# Editing a nanobody against Cas6

The target is the CRISPR-associated endoribonuclease Cas6 from *Faecalibacterium*.

Target sequence: MIQQLQLVLAPPTGVRVPQAWAYRLYGWLMAQLPADVGDALHLQGEHPIAHFLHFSPEKQALIWTVNLLDETVRQSVSPLLTSVKEIPLHESPLPVTEVRVSPAVSAVELIRFGRSYGESRAKLVFLSPCAFKQSGRYAIFPQETLLLQSLTAHWNAAFPEYALTDDDALLALQQGLHIVDYNLRTTRYPLKETRIPSFQGSVTVEAHLAPPLLELWNALLSFAPYGGVGIKTTLGMGGAVCSIGRTGAP

Starting nanobody, numbered sequentially along the chain: QVQLVETGGGLVQPGGSLRLSCTASGYTSSGSHSNWVRQAPGKGLEWLSGINGSGSKTYYVDSVKGRFTISRDNAKNTLYLQMNSLQPDDTAVYFCARPEGDYTPPFGFDYWGQGTQVTVSS

Here is the predicted structure of the unmutated complex.
Amino acid sequence: MIQQLQLVLAPPTGVRVPQAWAYRLYGWLMAQLPADVGDALHLQGEHPIAHFLHFSPEKQALIWTVNLLDETVRQSVSPLLTSVKEIPLHESPLPVTEVRVSPAVSAVELIRFGRSYGESRAKLVFLSPCAFKQSGRYAIFPQETLLLQSLTAHWNAAFPEYALTDDDALLALQQGLHIVDYNLRTTRYPLKETRIPSFQGSVTVEAHLAPPLLELWNALLSFAPYGGVGIKTTLGMGGAVCSIGRTGAP
Amino acid sequence: QVQLVETGGGLVQPGGSLRLSCTASGYTSSGSHSNWVRQAPGKGLEWLSGINGSGSKTYYVDSVKGRFTISRDNAKNTLYLQMNSLQPDDTAVYFCARPEGDYTPPFGFDYWGQGTQVTVSS
Repeated sequence: MIQQLQLVLAPPTGVRVPQAWAYRLYGWLMAQLPADVGDALHLQGEHPIAHFLHFSPEKQALIWTVNLLDETVRQSVSPLLTSVKEIPLHESPLPVTEVRVSPAVSAVELIRFGRSYGESRAKLVFLSPCAFKQSGRYAIFPQETLLLQSLTAHWNAAFPEYALTDDDALLALQQGLHIVDYNLRTTRYPLKETRIPSFQGSVTVEAHLAPPLLELWNALLSFAPYGGVGIKTTLGMGGAVCSIGRTGAP
Repeated sequence: QVQLVETGGGLVQPGGSLRLSCTASGYTSSGSHSNWVRQAPGKGLEWLSGINGSGSKTYYVDSVKGRFTISRDNAKNTLYLQMNSLQPDDTAVYFCARPEGDYTPPFGFDYWGQGTQVTVSS
């Protein structure tokens, strides 16, 4: 079972909180956890927490989104975050004015959702800076292969009993996905003593896939807001949302 | 800020019908994809149905296709679920859910109502 929380933050007037402060929030969160949970997270190459900061224009508020990607982390972190009133960062405490807790969901429920949504077009919006790593270099142009590989890797880490490992199916998915529109800009994500080359904005993907593969792709898209896209999702990168099919008001 | 209130639940015999309503208050969400979700006792959440902002496209899980109908009245900011041919395994708490903004799927940043109980029992 996976779960998402949103913490609405209210920095004091004149205090700027850059998106890269997600790293500091993660450090605070790790310090709040029992030692065995914190040690497991430090030792894993798999990251059962994906999180990011973004400013919501609709809310006119800074939002910290925290995705809990396994049952152990969900049970230990969710009660802690639902009770927090203020996050003490170094020089500026951050009041928490609202905590939103989404219902926990399973891989089966995401697969059923993907099966019910027969839409071939989707828009991915990158709410925090995103990058891929390819042959030891940062890749800052979203490509269909990189999107699919990243989503699949994050899905397999979150849902090992439902892992997507059929190479023929993955190749067919890759060949049927086409980016048909984008609105992207380059940016950098400061992380300790480095600044990671990144992109932000949106891409639109059309899926030219037979129904079983289309359903699988839509299941991966329904997972993207939880698992994130690209590298360093535990450090605030690759926060994403998606719109499957046509949306909008009449 | 956004508040969703479900109504129309109750006790019904097998084969019966109910109509659920969900009224939203707060900022306008006429472009917002809206959803019905249920939770049976001791079970996880089940997404049932979705409708786009204009109401021109509707989506259903296979188990409710042909029995349930989602609709919306944007002038009243109200979402509906017409449920026909109800069976005992439809017994659950039914929630409406809306994403923040235009985002789909319904999981993640959705606003949720308090839920309304539907009980199908002879």

Nothing here has been assayed; all structures and effects on binding are model predictions.

## 1. H33F/Y103S

How does H33F/Y103S change affinity for the target? It is predicted to lower it sharply, so the starting design remains the running best. There, the nanobody's H33 in CDR1 hydrogen-bonds to target Y117, and its Y103 in CDR3 lies against target V125 and V241. The edits remove a polar ring and an aromatic one, but the variant cannot be placed reliably, and neither edit can be blamed alone.

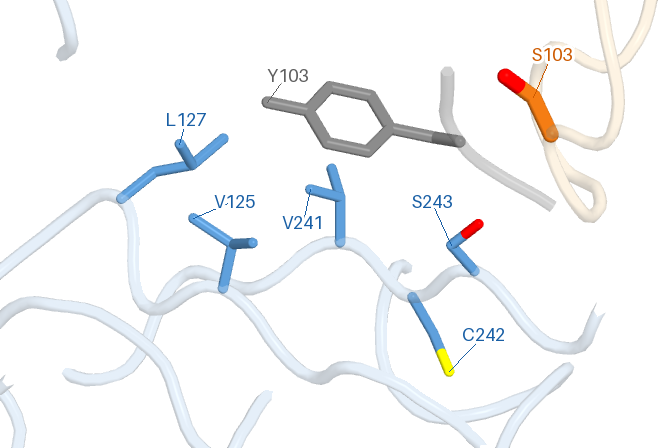
Y103S, with the old side chain gray, the new one orange, and target residues including V125, V241 and C242 blue. The close-ups each come from a single predicted structure, whose polar contacts are dashed; some don't hold up in repeat predictions, and the text doesn't count them.

## 2. T104P

Does the T104P variant hold on to the target more tightly? Seemingly not; its predicted grip loosens. T104 in CDR3 makes a backbone-to-backbone hydrogen bond with target C242. Proline lacks an amide hydrogen and restricts the backbone, which may spoil that pairing, though the new pose is uncertain.

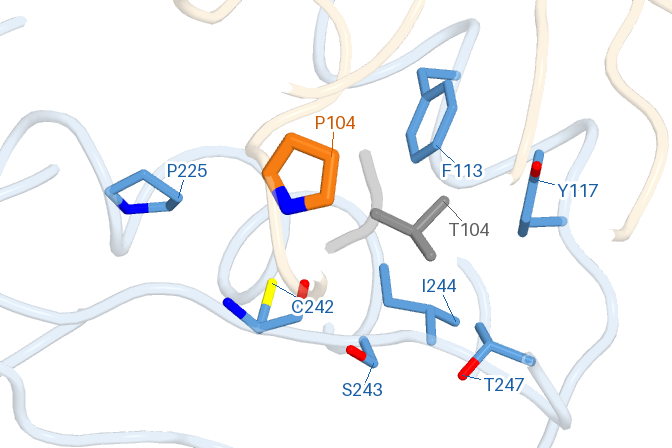
T104P laid onto the earlier design's pose, near target Y117, C242 and I244.

## 3. H33Y

Should the H33Y variant count as a downgrade from the running best? Yes, a predicted downgrade. Tyrosine is longer than the CDR1 histidine and may be unable to reproduce its hydrogen bond and packing with target Y117. There is no dependable pose to confirm this.

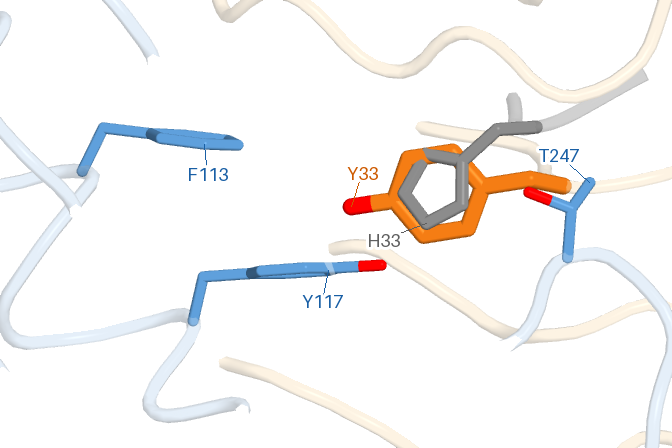
H33Y with target F113, Y117 and T247.

## 4. S29L/P105S

Tighter or looser binding after S29L/P105S? Tighter, the model predicts, and both edits carry forward into a new running best. Position 29 in CDR1 makes no lasting target contact before or after. In CDR3, P105 rests on target F113 and S222, contacts that serine gives up.

Elsewhere, nanobody R98 gains a salt bridge to target E58, nanobody E100 bonds to that residue's backbone, and nanobody T104 settles against target I244. Removing proline may let the loop seat better, but neither edit is tested alone.

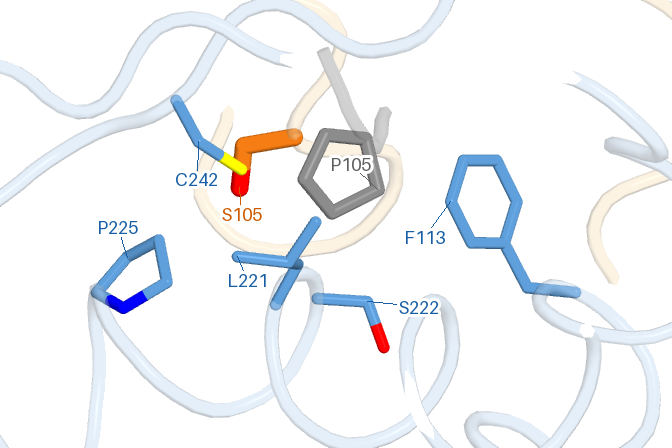
P105S with target F113, S222 and C242.

## 5. Y103S

How does Y103S alone change affinity? It probably lowers it, according to the model. The CDR3 tyrosine now covers target V241 and C242, whereas serine offers only a hydrogen bond to the latter's backbone. Neighbouring D102 also loses its salt bridge to target R246. A small polar group seems a poor trade for a ring on this hydrophobic patch.

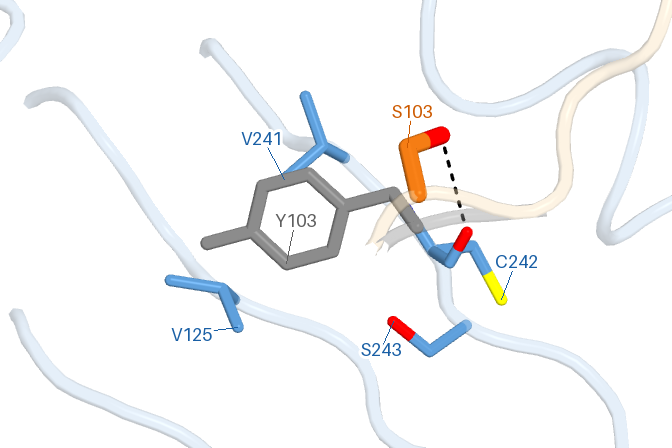
Y103S with target V125, V241, C242 and S243.

## 6. Y103V/F107L

Does the Y103V/F107L variant hold on more tightly? Seemingly not; its modelled grip loosens greatly. Beyond Y103, CDR3 uses F107 to press against target V105, E109 and L110. Both replacements are hydrophobic but smaller, so reach or ring shape may matter. With no trustworthy pose, their separate roles are unclear.

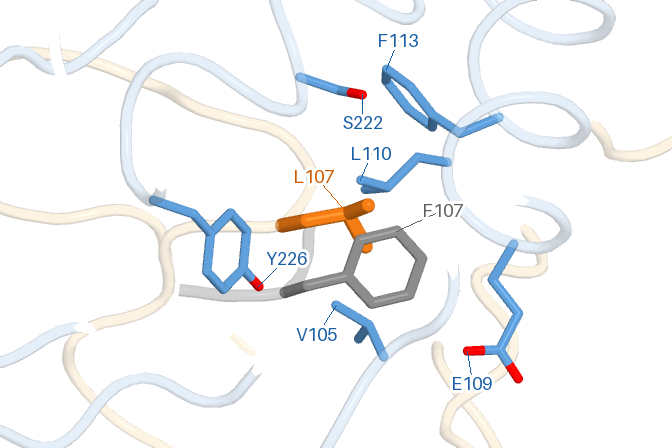
F107L with target V105, E109, L110 and F113.

## 7. Y103F/F107N

Is the Y103F/F107N variant a downgrade from the running best? Yes, a large predicted one, with no settled pose. Nanobody position 103 loses only a hydroxyl, while 107 swaps a ring for a polar amide beside target V105 and L110. The second change looks harsher chemically, but this design does not isolate it.

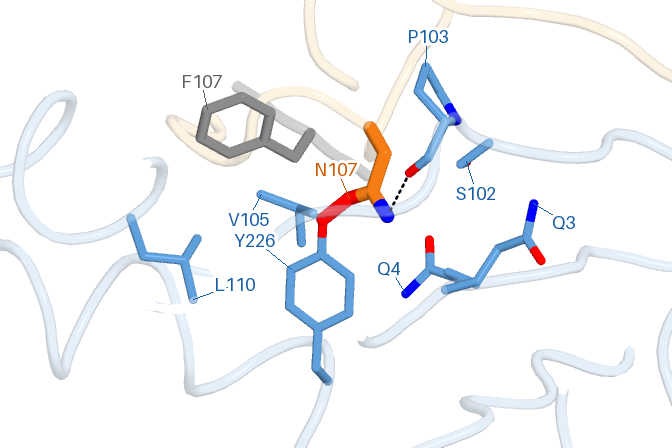
F107N with target P103, V105, L110 and Y226.

## 8. H33Y

Tighter or looser binding after H33Y, now added to S29L/P105S? Much looser, in the prediction. Nanobody H33 still leans on target Y117, though without its earlier hydrogen bond. Tyrosine fares badly in both backgrounds, suggesting that its bulk is the trouble, but again the model cannot place the variant with confidence.

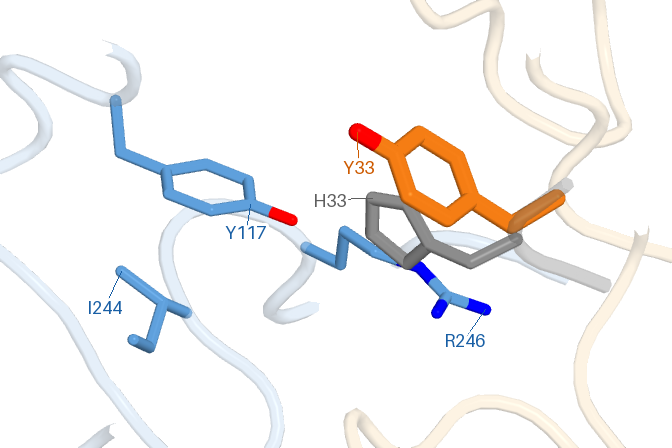
H33Y with target Y117, I244 and R246.

## 9. E100R/Y103W

What does E100R/Y103W do to affinity? It is expected to lower it. E100 in CDR3 hydrogen-bonds to target S56 and the backbone of target E58, and pairs with target K59. Arginine trades these for target H54 and V241. Tryptophan keeps the tyrosine's contacts and adds target S243. The lost polar network may outweigh those gains, even though the charge reversal removes an acid near target E58.

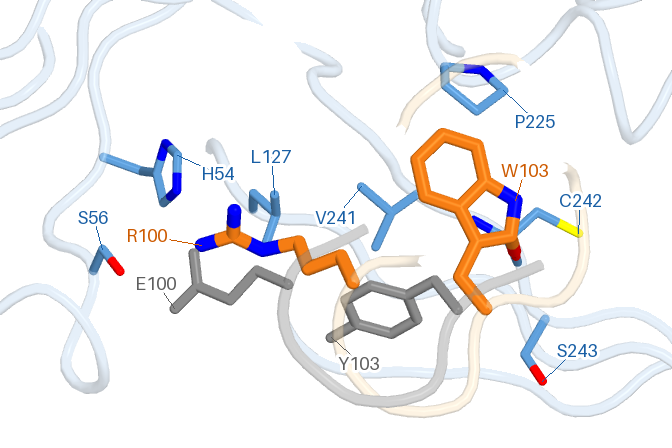
E100R/Y103W with target H54, S56, V241 and S243.

## 10. G101D

Does the G101D variant grip the target more tightly? Seemingly not; its computed hold is far weaker. G101 in CDR3 bonds through its backbone to target E58. Aspartate loses that bond and puts a negative charge beside the glutamate, while nanobody D102 loses its salt bridge to target R246. Repulsion is a plausible cause, as is the loss of glycine's flexibility.

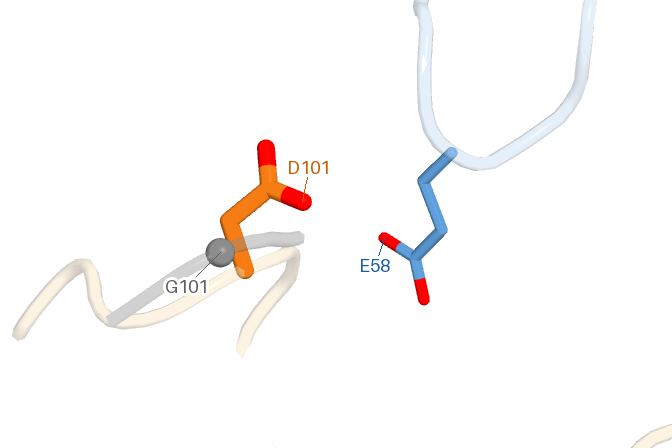
G101D with target E58.

## 11. Y59V

Should the Y59V variant be considered a downgrade from the running best? Yes, the model predicts a severe one. Y59 in CDR2 lies along target Y117 and E119 and hydrogen-bonds to the latter. Valine has no hydroxyl and is probably too short to span them, although its pose is unresolved.

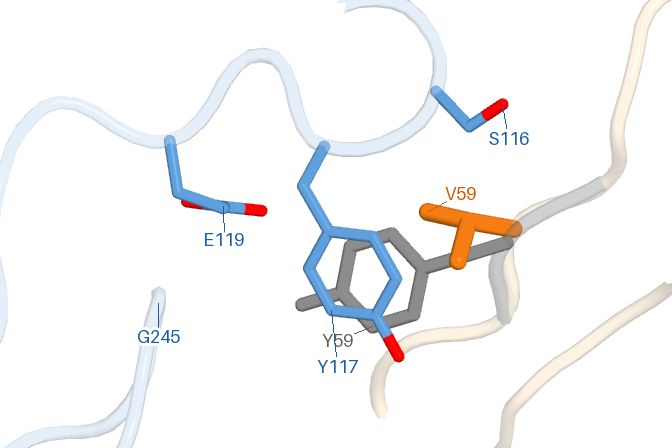
Y59V laid onto the earlier design's pose, near target S116, Y117 and E119.

## 12. R98N/Y111L

Tighter or looser binding after R98N/Y111L? Far looser, by prediction. In CDR3, R98 forms the salt bridge to target E58, while Y111 only grazes target E58 and K59. Neutral asparagine cannot replace that charge pair, a likely cost, but two edits and an unreliable pose leave the cause open.

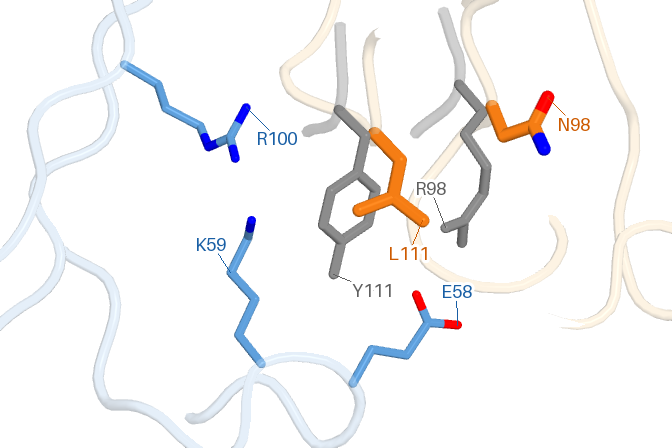
R98N/Y111L with target E58, K59 and R100.

## 13. T104M/G108N

How does T104M/G108N change affinity? The model suggests a drop. T104 in CDR3 nestles among target Y117, S243 and I244, bonding to the backbone of target C242 and I244. Methionine keeps the Y117 contact and pairs its backbone with I244, but loses the C242 bond.

Further along the loop, asparagine turns glycine's faint contacts into a hydrogen bond to target Q4 and packing against target P225. Meanwhile, nanobody E100 loses its bonds to target S56 and E58. The gains apparently do not cover the losses.

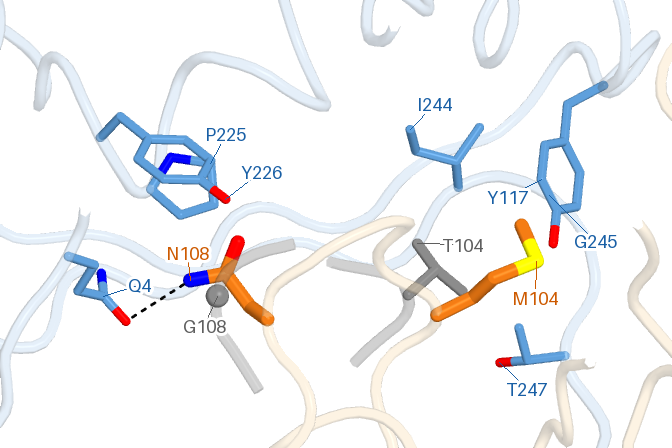
T104M/G108N with target Q4, Y117, P225 and I244.

## 14. G101L/G108Y

Does the G101L/G108Y variant hold on more tightly? Seemingly not; its predicted grip is much looser. The new CDR3 tyrosine reaches target Q4, P225 and V241 and hydrogen-bonds to target Q6. Leucine, however, loses glycine's backbone bond to target E58, and nanobody D102 again lets go of target R246. The echo of G101D suggests that position 101 needs glycine itself, though G108Y may share the blame.

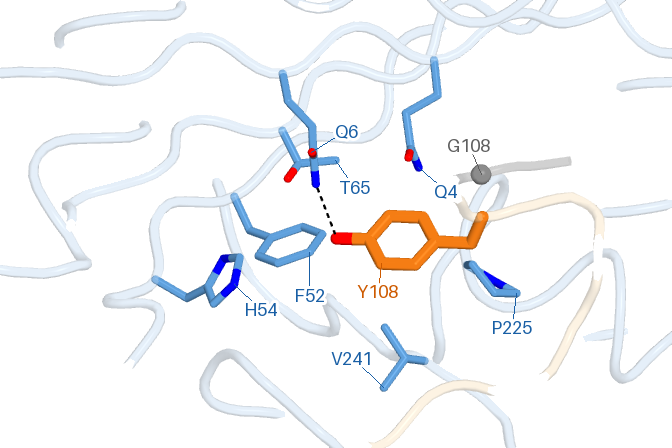
G108Y with target Q4, Q6, P225 and V241.

## 15. D110A

Is the D110A variant a downgrade from the running best? No, it is a predicted upgrade and becomes the new running best. D110 in CDR3 forms a salt bridge with target K59, whereas alanine merely brushes target R100. Other contacts are lost too, so contacts do not explain the gain. One possibility is relief from a negative charge that approaches target E58 in designs 9, 13 and 14.

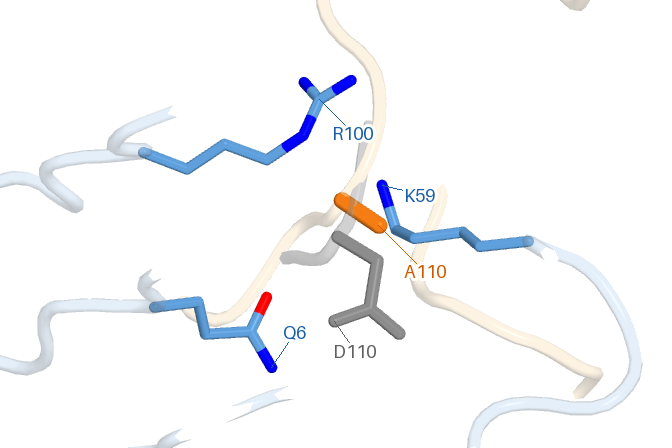
D110A with target Q6, K59 and R100.

## 16. Y59S/F107I

Tighter or looser binding after Y59S/F107I? Much looser, as modelled, and the pose shifts. In CDR2, serine touches target S116 in place of the tyrosine's hold on target Y117 and E119, and nanobody K57 loses its salt bridge to E119. In CDR3, isoleucine meets target S102 but gives up the ring's packing against target P103, V105 and E109. A new salt bridge from nanobody D62 to target R112 apparently cannot compensate.

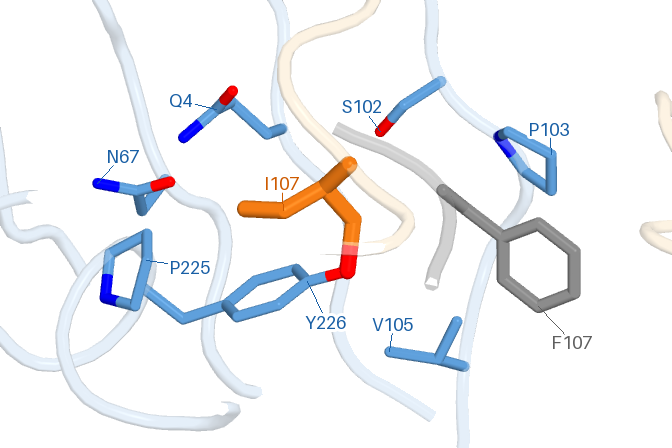
F107I with target S102, P103 and V105.

## What Cas6 wants from a binder

The best design overall is design 15, carrying S29L/P105S/D110A. It is predicted to bind far better than the start, with a confidently modelled interface.

Final sequence: QVQLVETGGGLVQPGGSLRLSCTASGYTLSGSHSNWVRQAPGKGLEWLSGINGSGSKTYYVDSVKGRFTISRDNAKNTLYLQMNSLQPDDTAVYFCARPEGDYTSPFGFAYWGQGTQVTVSS

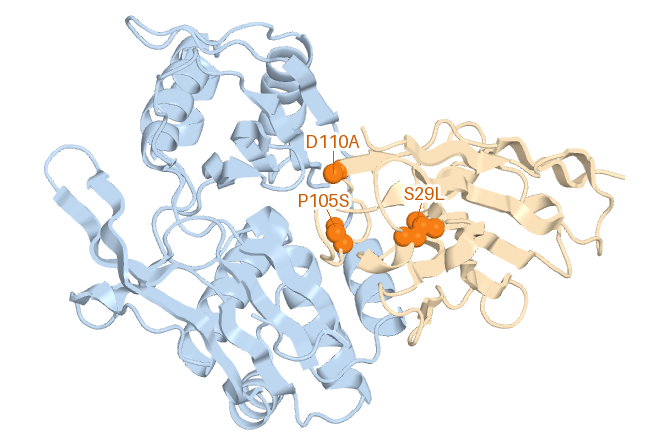
The final complex, with the target pale blue, the nanobody pale orange and the S29L/P105S/D110A side chains as orange spheres.

The predictions favor aromatic side chains across the interface. Nanobody Y59 meets target Y117 and E119, nanobody Y103 covers target V241 and C242, and nanobody F107 sits by target V105, though F107 is only ever edited alongside another residue. In the unedited framework, W47 lies on target F113, S116 and Y117, while L45 and W112 meet target P103.

Around target S56 and E58, they favor a polar CDR3 arrangement: positive R98, hydrogen-bonding E100 and glycine at 101. Compact T104 suits the target strand from C242 to I244. Alanine is preferred to aspartate at nanobody position 110, and leucine at 29 with serine at 105 is favored as a pair.

On the nanobody, the predictions argue against shrinking the aromatic anchors, putting tyrosine at 33 or proline at 104, and replacing G101. They also give little reason to chase extra contacts at the expense of the network around target E58.